Shaping a nanobody against a Bacteroidota glyoxalase-family protein

The target was a Bacteroidota protein of the glyoxalase/bleomycin resistance protein/dioxygenase superfamily, possibly a single domain of it. The site comprised a helix and the loops and strands beside it.

Target sequence: MTFRYARHTTDLKRIEKFYTEIVGLQKLGSFEAHEEYDGIFLGIPGLDWHLEFTVSPEKPHSKFDEDDILVFYKDSPAELASMRSIIERHHIPFETPKNPYWSRYGLMISDPDGYKIMFALKHQS

Starting nanobody sequence: QVQLVESGGGLVQAGDSLRVSCAGSGFTSDIDAIGWFRQAPGKEREFVASIDNEDELYYADSVRGRFTISRDNAESMMYLQMNSLKPEDTAVYYCAAINLNPSVPGPDWFKTYWGQGTQVTVSS

In silico complex, binder last:
């Protein structure tokens, strides 16, 4: 199954910078002036999912809840430690999840639009 | 006091092998993972390899097949065997120990202890 998460934003360069430099995604492609939309695709080459961000003349009418979260799982504690180091070097504050489940299994930040991003360890016993 | 001390860095030629070591001391609780990171000038510190408390091994794609992580629990030592070295492998190599404590709320539920690093330089 292929999965795409598509979202409207105001600044594609700011979004691209965040998701490539902090989250570690790659720009998979872009388009301009497609029915007055510009867009970018962000993901990891070879995986069956990606994010799409678009800009249009109309500004986003976004509504989101503090429990609306994108979660990026890391395979190992050392890889999660890498994410922590990147976030701290870029001076991005950690946030307290509203759902307490996430307080013990991940690191939460906001993206440039205020949406919640979680980096978590897959639970392995 | 937790201490991690790396050793074994040096100058080698492309295609050579090198083994770096990490000696650990001062831990008051079980360590959930140990690993190697590296940082080249002007770049972010990046993950290289780790071994967790279930002996699962993890490698960055850039080193898979060339580097081997191992440990000797009796001597409190961790090793990184680096084969087929390339100039791109030039970096300061850091040992790290990671403790997970799910009883601690917030981002401090896991903690990383870092060594001071050992320089590895690969000339062409």
């Amino acid at each position: 199954m292929t999965f795409r998460y598509a979202r409207h934003t105001t600044d594609l360069k700011r979004i691209e910078k965040f998701y490539t430099e902090i989250v570690g995604l790659q720009k998979l492609g872009s388009f301009e002036a497609h029915e007055e939309y510009d867009g970018i695709f962000l993901g990891i080459p070879g995986l069956d999912w990606h994010l799409e961000f678009t800009v249009s003349p109309e500004k986003p009418h976004s509504k989101f809840d503090e429990d609306d979260i994108l979660v990026f799982y890391k395979d190992s504690p050392a890889e999660l430690a890498s994410m922590r180091s990147i976030i701290e070097r870029h001076h991005i504050p950690f946030e307290t999840p509203k759902n307490p489940y996430w307080s013990r299994y991940g690191l939460m930040i906001s993206d440039p639009d205020g949406y919640k991003i979680m980096f978590a360890l897959k639970h392995q016993s | 006091q937790v201490q991690l001390v790396e050793s074994g860095g040096g100058l080698v030629q492309a295609g050579d092998s090198l083994r770096v070591s990490c000696a650990g001391s001062g831990f008051t609780s079980d360590i959930d993972a140990i690993g190697w990171f590296r940082q080249a000038p002007g770049k972010e510190r990046e993950f290289v390899a780790s071994i967790d408390n279930e002996d699962e091994l993890y490698y960055a794609d850039s080193v898979r097949g060339r580097f081997t992580i191992s440990r000797d629990n009796a001597e409190s030592m961790m090793y990184l065997q680096m084969n087929s070295l390339k100039p791109e492998d030039t970096a300061v190599y850091y040992c790290a120990a990671i403790n997970l404590n799910p009883s601690v709320p917030g981002p401090d539920w896991f903690k990383t202890y870092w060594g001071q690093g050992t320089q590895v330089t690969v000339s062409s």

The target's helix presented Pro77, Ala78, Glu79, Leu80, Ala81 and Arg84, with Phe94, Tyr105, Leu107 and Leu121 nearby. The nanobody approached through its CDR loops, chiefly CDR3, and framework residues Phe37, Glu44 and Phe47. Numbering is sequential along each chain, rather than by an antibody scheme. All structures were computed, and every statement about binding is a prediction from a modeled interface, not a measurement.

The first candidate combined Y58S and W109G. The binder's Tyr58, in CDR2, had rested on target Asp75 and Ser76, while Trp109, in CDR3, had packed against target Leu80, Arg104, Tyr105, Gly106 and Leu121 and hydrogen-bonded to that glycine's backbone. Predicted binding improved, and both substitutions were kept. Ser58 hydrogen-bonded to target Glu79, and Gly109 made no lasting contact. Removing the bulky ring may have let CDR3 settle differently, since binder Pro105 now met target Ser103, but neither substitution could be credited alone.

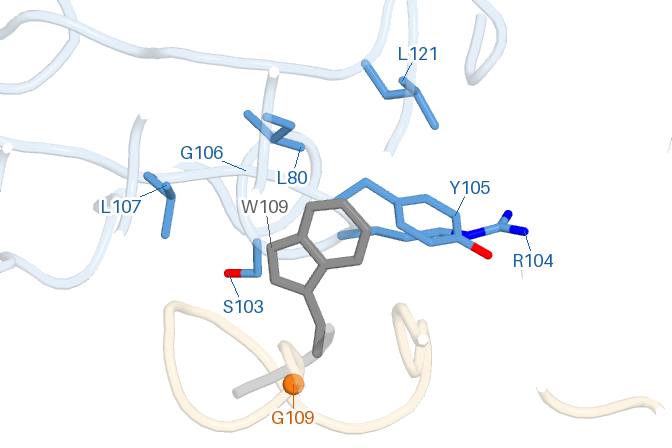
W109G beside target Leu80, Arg104, Tyr105 and Leu121, with the old side chain in gray, the new residue in orange and the target in blue. These views use one predicted model apiece and draw its polar contacts as dashes; the text goes by what most predictions agree on, which may be fewer bonds.

Next came P107E in CDR3, replacing a proline that lay against target Arg84, Phe94 and Leu107 and hydrogen-bonded to Arg84 through its backbone. Predicted binding was reduced. Glutamate kept the hydrogen bond but lost Leu107 and formed no salt bridge with the arginine. A flexible, charged residue probably suited this largely hydrophobic patch less well than a rigid ring.

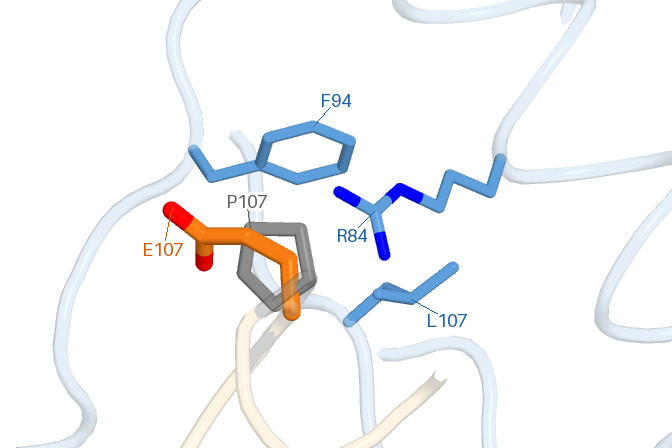
P107E beside target Arg84, Phe94 and Leu107.

I98V and P107R together altered the same proline and the binder's Ile98, a CDR3 residue touching target Pro77, Ala78 and Ala81. Predicted binding was greatly reduced. The nanobody could not be placed reliably, leaving no contacts to interpret, although a shorter side chain against the helix or a positive charge near target Arg84 could each have been costly.

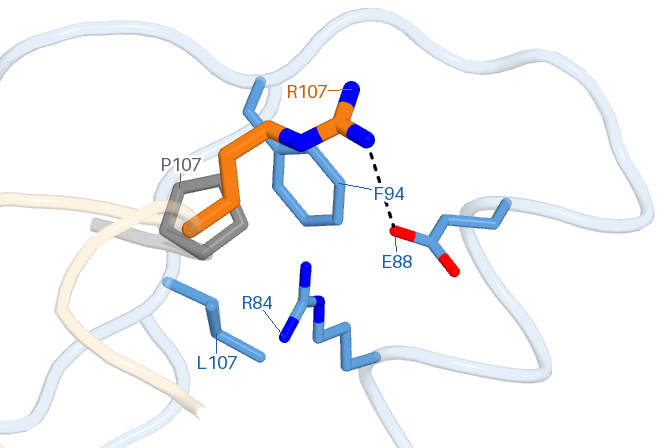
P107R with target Arg84, Glu88, Phe94 and Leu107.

Another CDR3 pair, L100F and T112L, enlarged the binder's Leu100, which lay on target Pro77, and Thr112, which only grazed target Ala81. The result was a large reduction in predicted binding. No dependable complex emerged, so crowding against the helix remained only a possible cause.

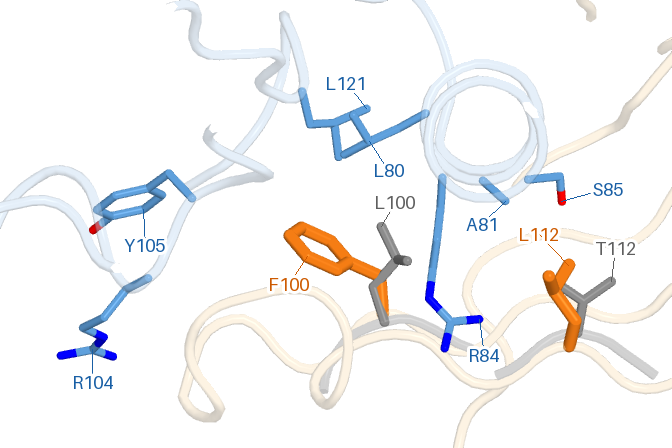
L100F and T112L among target Leu80, Ala81, Arg84 and Tyr105.

The following candidate joined D32W, at a CDR1 aspartate touching target Pro77, with P107S, at the proline against target Arg84, Phe94 and Leu107. Predicted binding was sharply reduced, and the arrangement of the chains was uncertain. Tryptophan may have been too large, or serine too flexible and polar, but the effects could not be separated.

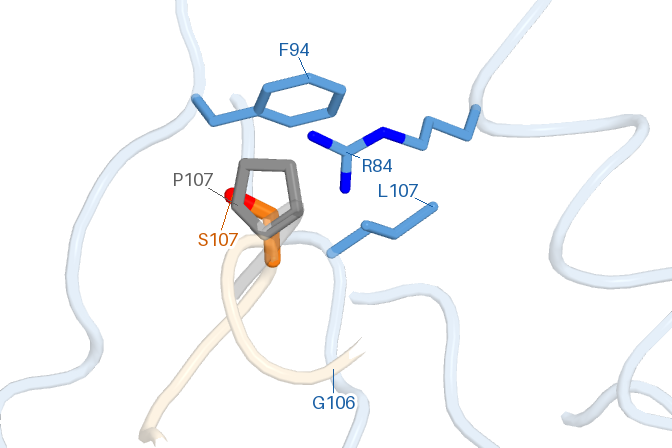
P107S near target Arg84, Phe94 and Leu107.

D32E and L100S changed two binder residues that both leaned on target Pro77. This pair greatly reduced predicted binding and gave no trustworthy model of the complex. Losing leucine's hydrophobic cover over the proline was a plausible cause, though the longer acidic side chain may also have mattered.

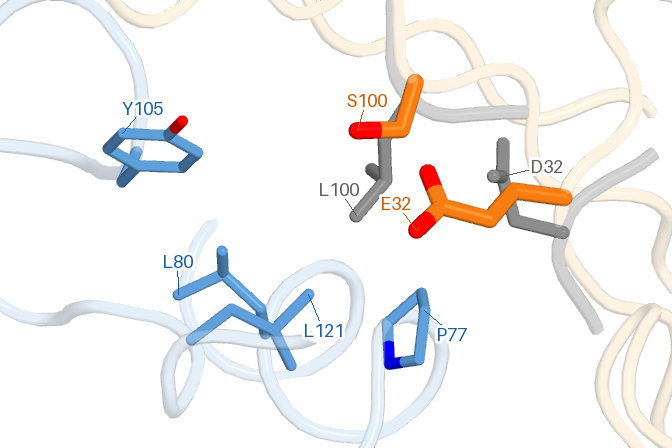
L100S and D32E around target Pro77, Leu80 and Tyr105.

L100F was then paired with P102S, altering the leucine on target Pro77 and a CDR3 proline on target Tyr105. Predicted binding was reduced. Ser102 still touched Tyr105, whereas Phe100 left Pro77 for Tyr105 and Leu121, and binder Asp32 also lost Pro77. Uncovering the start of the helix, or loosening the loop, may have outweighed the new aromatic packing.

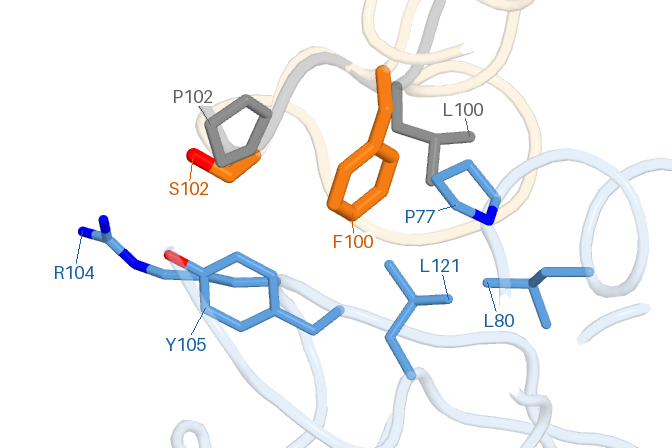
L100F and P102S with target Pro77, Arg104, Tyr105 and Leu121.

P107M placed a flexible hydrophobic side chain where the binder's proline met target Arg84, Phe94 and Leu107. A reduction in predicted binding followed. Methionine reached Arg84 and Phe94 but lost Leu107 and the backbone hydrogen bond. As with glutamate, binder Asp32 and Ser58 lost their contacts too, suggesting that the proline's shape helped position the whole nanobody.

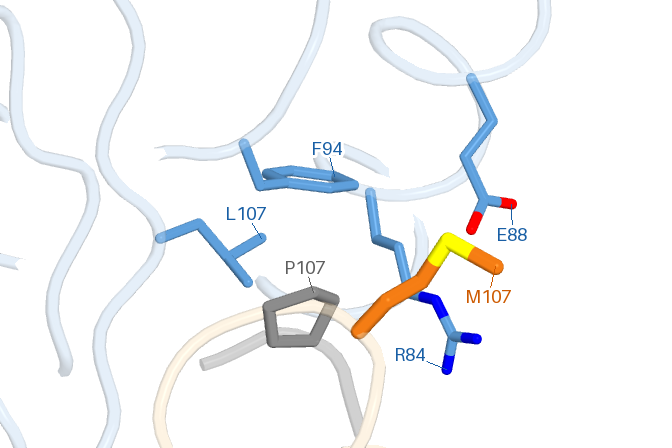
P107M alongside target Arg84, Phe94 and Leu107.

With F110I, the change fell on a CDR3 phenylalanine packed against target Leu80, Ala81, Arg84 and Leu107. Predicted binding was greatly improved, and this became the best design so far. Isoleucine touched target Leu80, Ala81, Tyr105 and Leu107, and its backbone hydrogen-bonded to Arg84. Binder Gly106 also regained a backbone hydrogen bond with target Ser103. The compact side chain probably fitted between helix and strand better than the ring, letting the loop seat more closely.

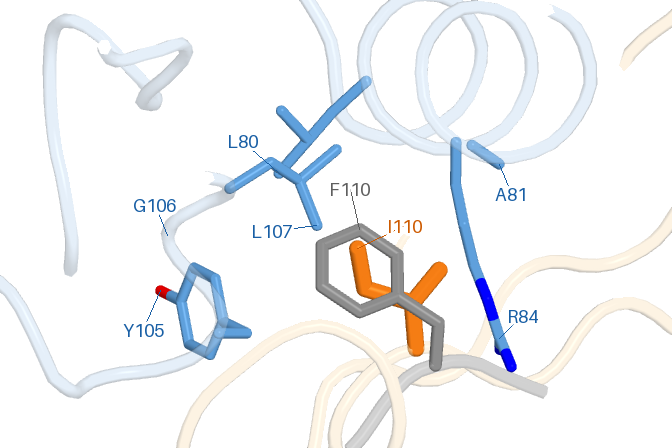
F110I amid target Leu80, Ala81, Arg84, Tyr105 and Leu107.

S103E added a charge at the binder's own Ser103, a CDR3 residue with no persistent target contact. Predicted binding was essentially unchanged, and serine was retained. The glutamate found no partner either, consistent with a position outside the interface.

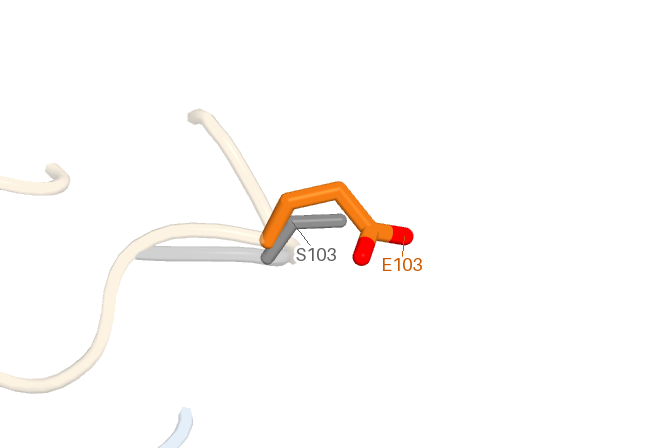
S103E, with no target residue near enough to be drawn.

I110L exchanged the binder's isoleucine, then touching target Leu80, Ala81, Tyr105 and Leu107, for its isomer. Predicted binding was reduced. Leucine packed on Leu80, Ala81 and Arg84 and kept the backbone hydrogen bond, but no longer reached Tyr105 or Leu107. Since size and hydrophobicity were alike, isoleucine's branch next to the backbone probably gave the closer fit.

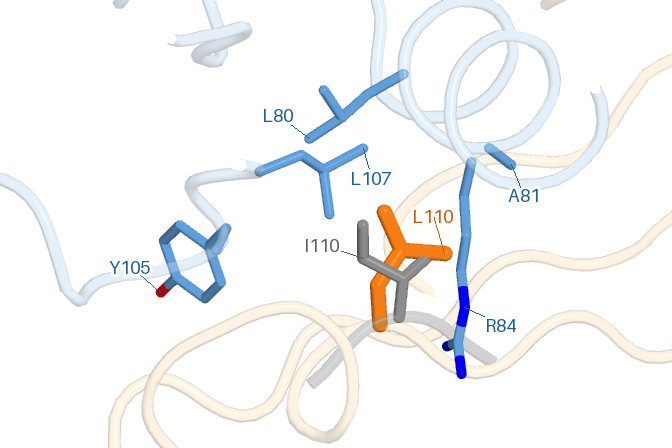
I110L against target Leu80, Ala81, Arg84 and Leu107.

E56R and T112V involved a CDR2 glutamate without a stable target contact and the threonine that brushed target Ala81. Together they improved predicted binding and were carried forward. Arg56 packed on target His123, and Val112 lightly touched Ala81 and Arg84. Binder Pro102 gained target Arg104, while Ile110 traded Tyr105 for Arg84. Arginine's reach, the removal of a negative charge near target Asp75 and Glu79, or valine's nonpolar surface might have contributed.

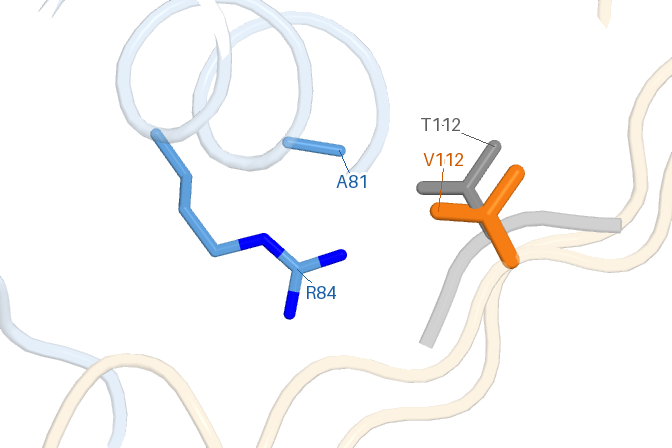
T112V next to target Ala81 and Arg84.

R56E and S58Y restored the starting CDR2 residues, replacing the arginine on target His123 and the serine bonded to target Glu79. Predicted binding was reduced. Glu56 made no regular contact, Tyr58 returned to target Asp75 and Ser76, and binder Ser50 lost its hydrogen bond to Ser76. Because Gly109 and Val112 remained, at least one of the CDR2 substitutions evidently mattered, perhaps by supporting these polar contacts.

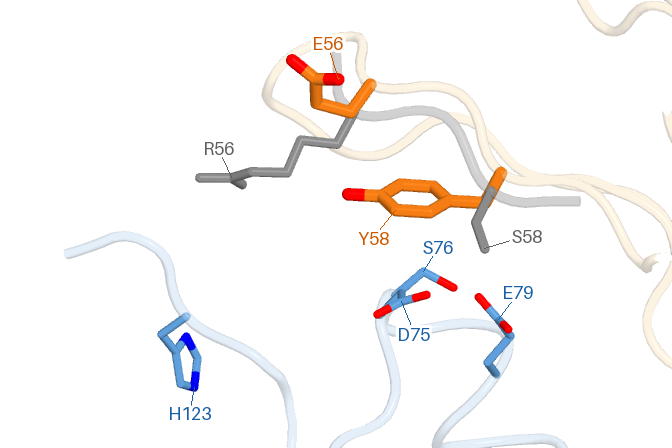
S58Y and R56E with target Asp75, Ser76, Glu79 and His123.

S50D and S58P replaced CDR2 serines that hydrogen-bonded to target Ser76 and Glu79, respectively. Predicted binding was strongly reduced. Asp50 kept the Ser76 bond, packed on target Ala78 and bonded to its backbone, while Pro58 lay on Asp75 and Ser76 without the Glu79 bond. The contacts alone hardly explained so large a loss; an added negative charge near Glu79, or proline distorting the backbone, may have been responsible.

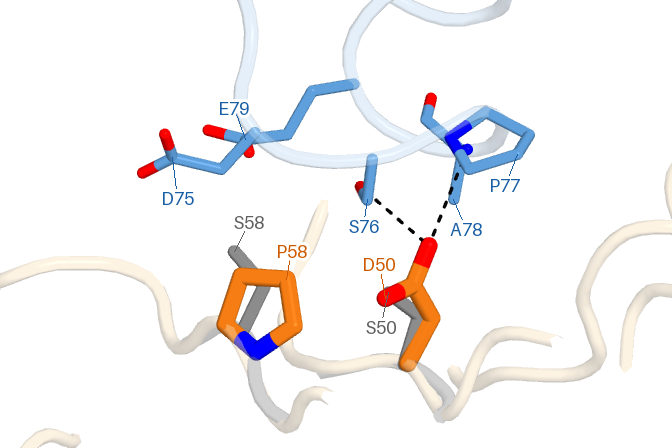
S50D and S58P facing target Asp75, Ser76, Ala78 and Glu79.

L100I and I110E altered the binder's leucine on target Pro77 and Tyr105 and its isoleucine against target Leu80, Ala81, Arg84 and Leu107. The pair reduced predicted binding substantially. Ile100 kept the same partners. Glu110 formed a salt bridge with target Arg84 and hydrogen bonds to Tyr105 and the Ala81 backbone, but lost both leucines, and binder Asp32 and Pro102 lost their contacts. The polar bonds probably could not repay burying a charge in a hydrophobic hollow, although L100I may have shared the blame.

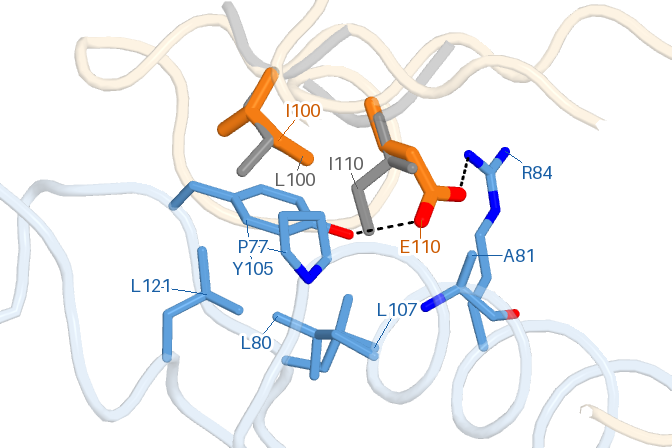
I110E and L100I among target Pro77, Leu80, Arg84, Tyr105 and Leu107.

The best design overall carried E56R, Y58S, W109G, F110I and T112V. Its predicted binding was greatly improved over the start, with a confidently modeled interface.

Final nanobody sequence: QVQLVESGGGLVQAGDSLRVSCAGSGFTSDIDAIGWFRQAPGKEREFVASIDNEDRLSYADSVRGRFTISRDNAESMMYLQMNSLKPEDTAVYYCAAINLNPSVPGPDGIKVYWGQGTQVTVSS

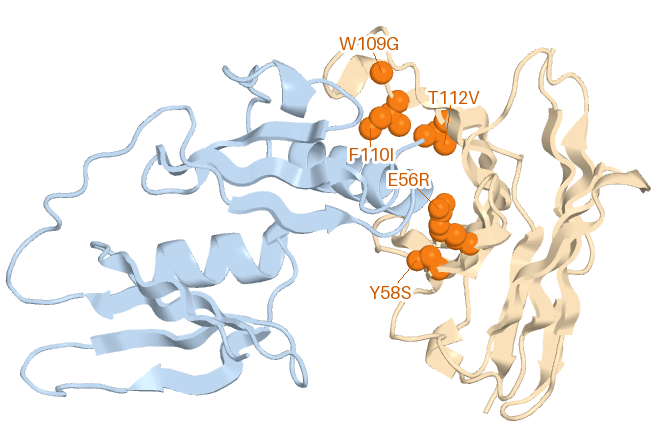
The final complex, with the target in pale blue, the binder in pale orange and side chains differing from the start as orange spheres.

The predictions favored a binder that fitted the target's helix and adjoining hydrophobic surface with compact side chains. The clearest preferences were for isoleucine at binder position 110, against target Leu80, Ala81 and Leu107, and proline at 107, against target Phe94 and Leu107, each offering its backbone to Arg84. Binder Asp32, Ala33, Ile98 and Leu100 covered target Pro77, Pro102 met Tyr105, and Ser50 and Ser58 supplied small hydroxyl partners for Ser76 and Glu79. Arg56, Gly109 and Val112 were also favored, though these residues, like Ser58, were tested only in combination. Framework Phe37 and Phe47 on the helix, and the salt bridge from Glu44 to target Arg89, persisted but were never varied. The predictions argued against replacing Pro107 or putting phenylalanine or leucine at 110 and, less certainly, against bulk at 100, acids at 50 or 110, and proline at 58.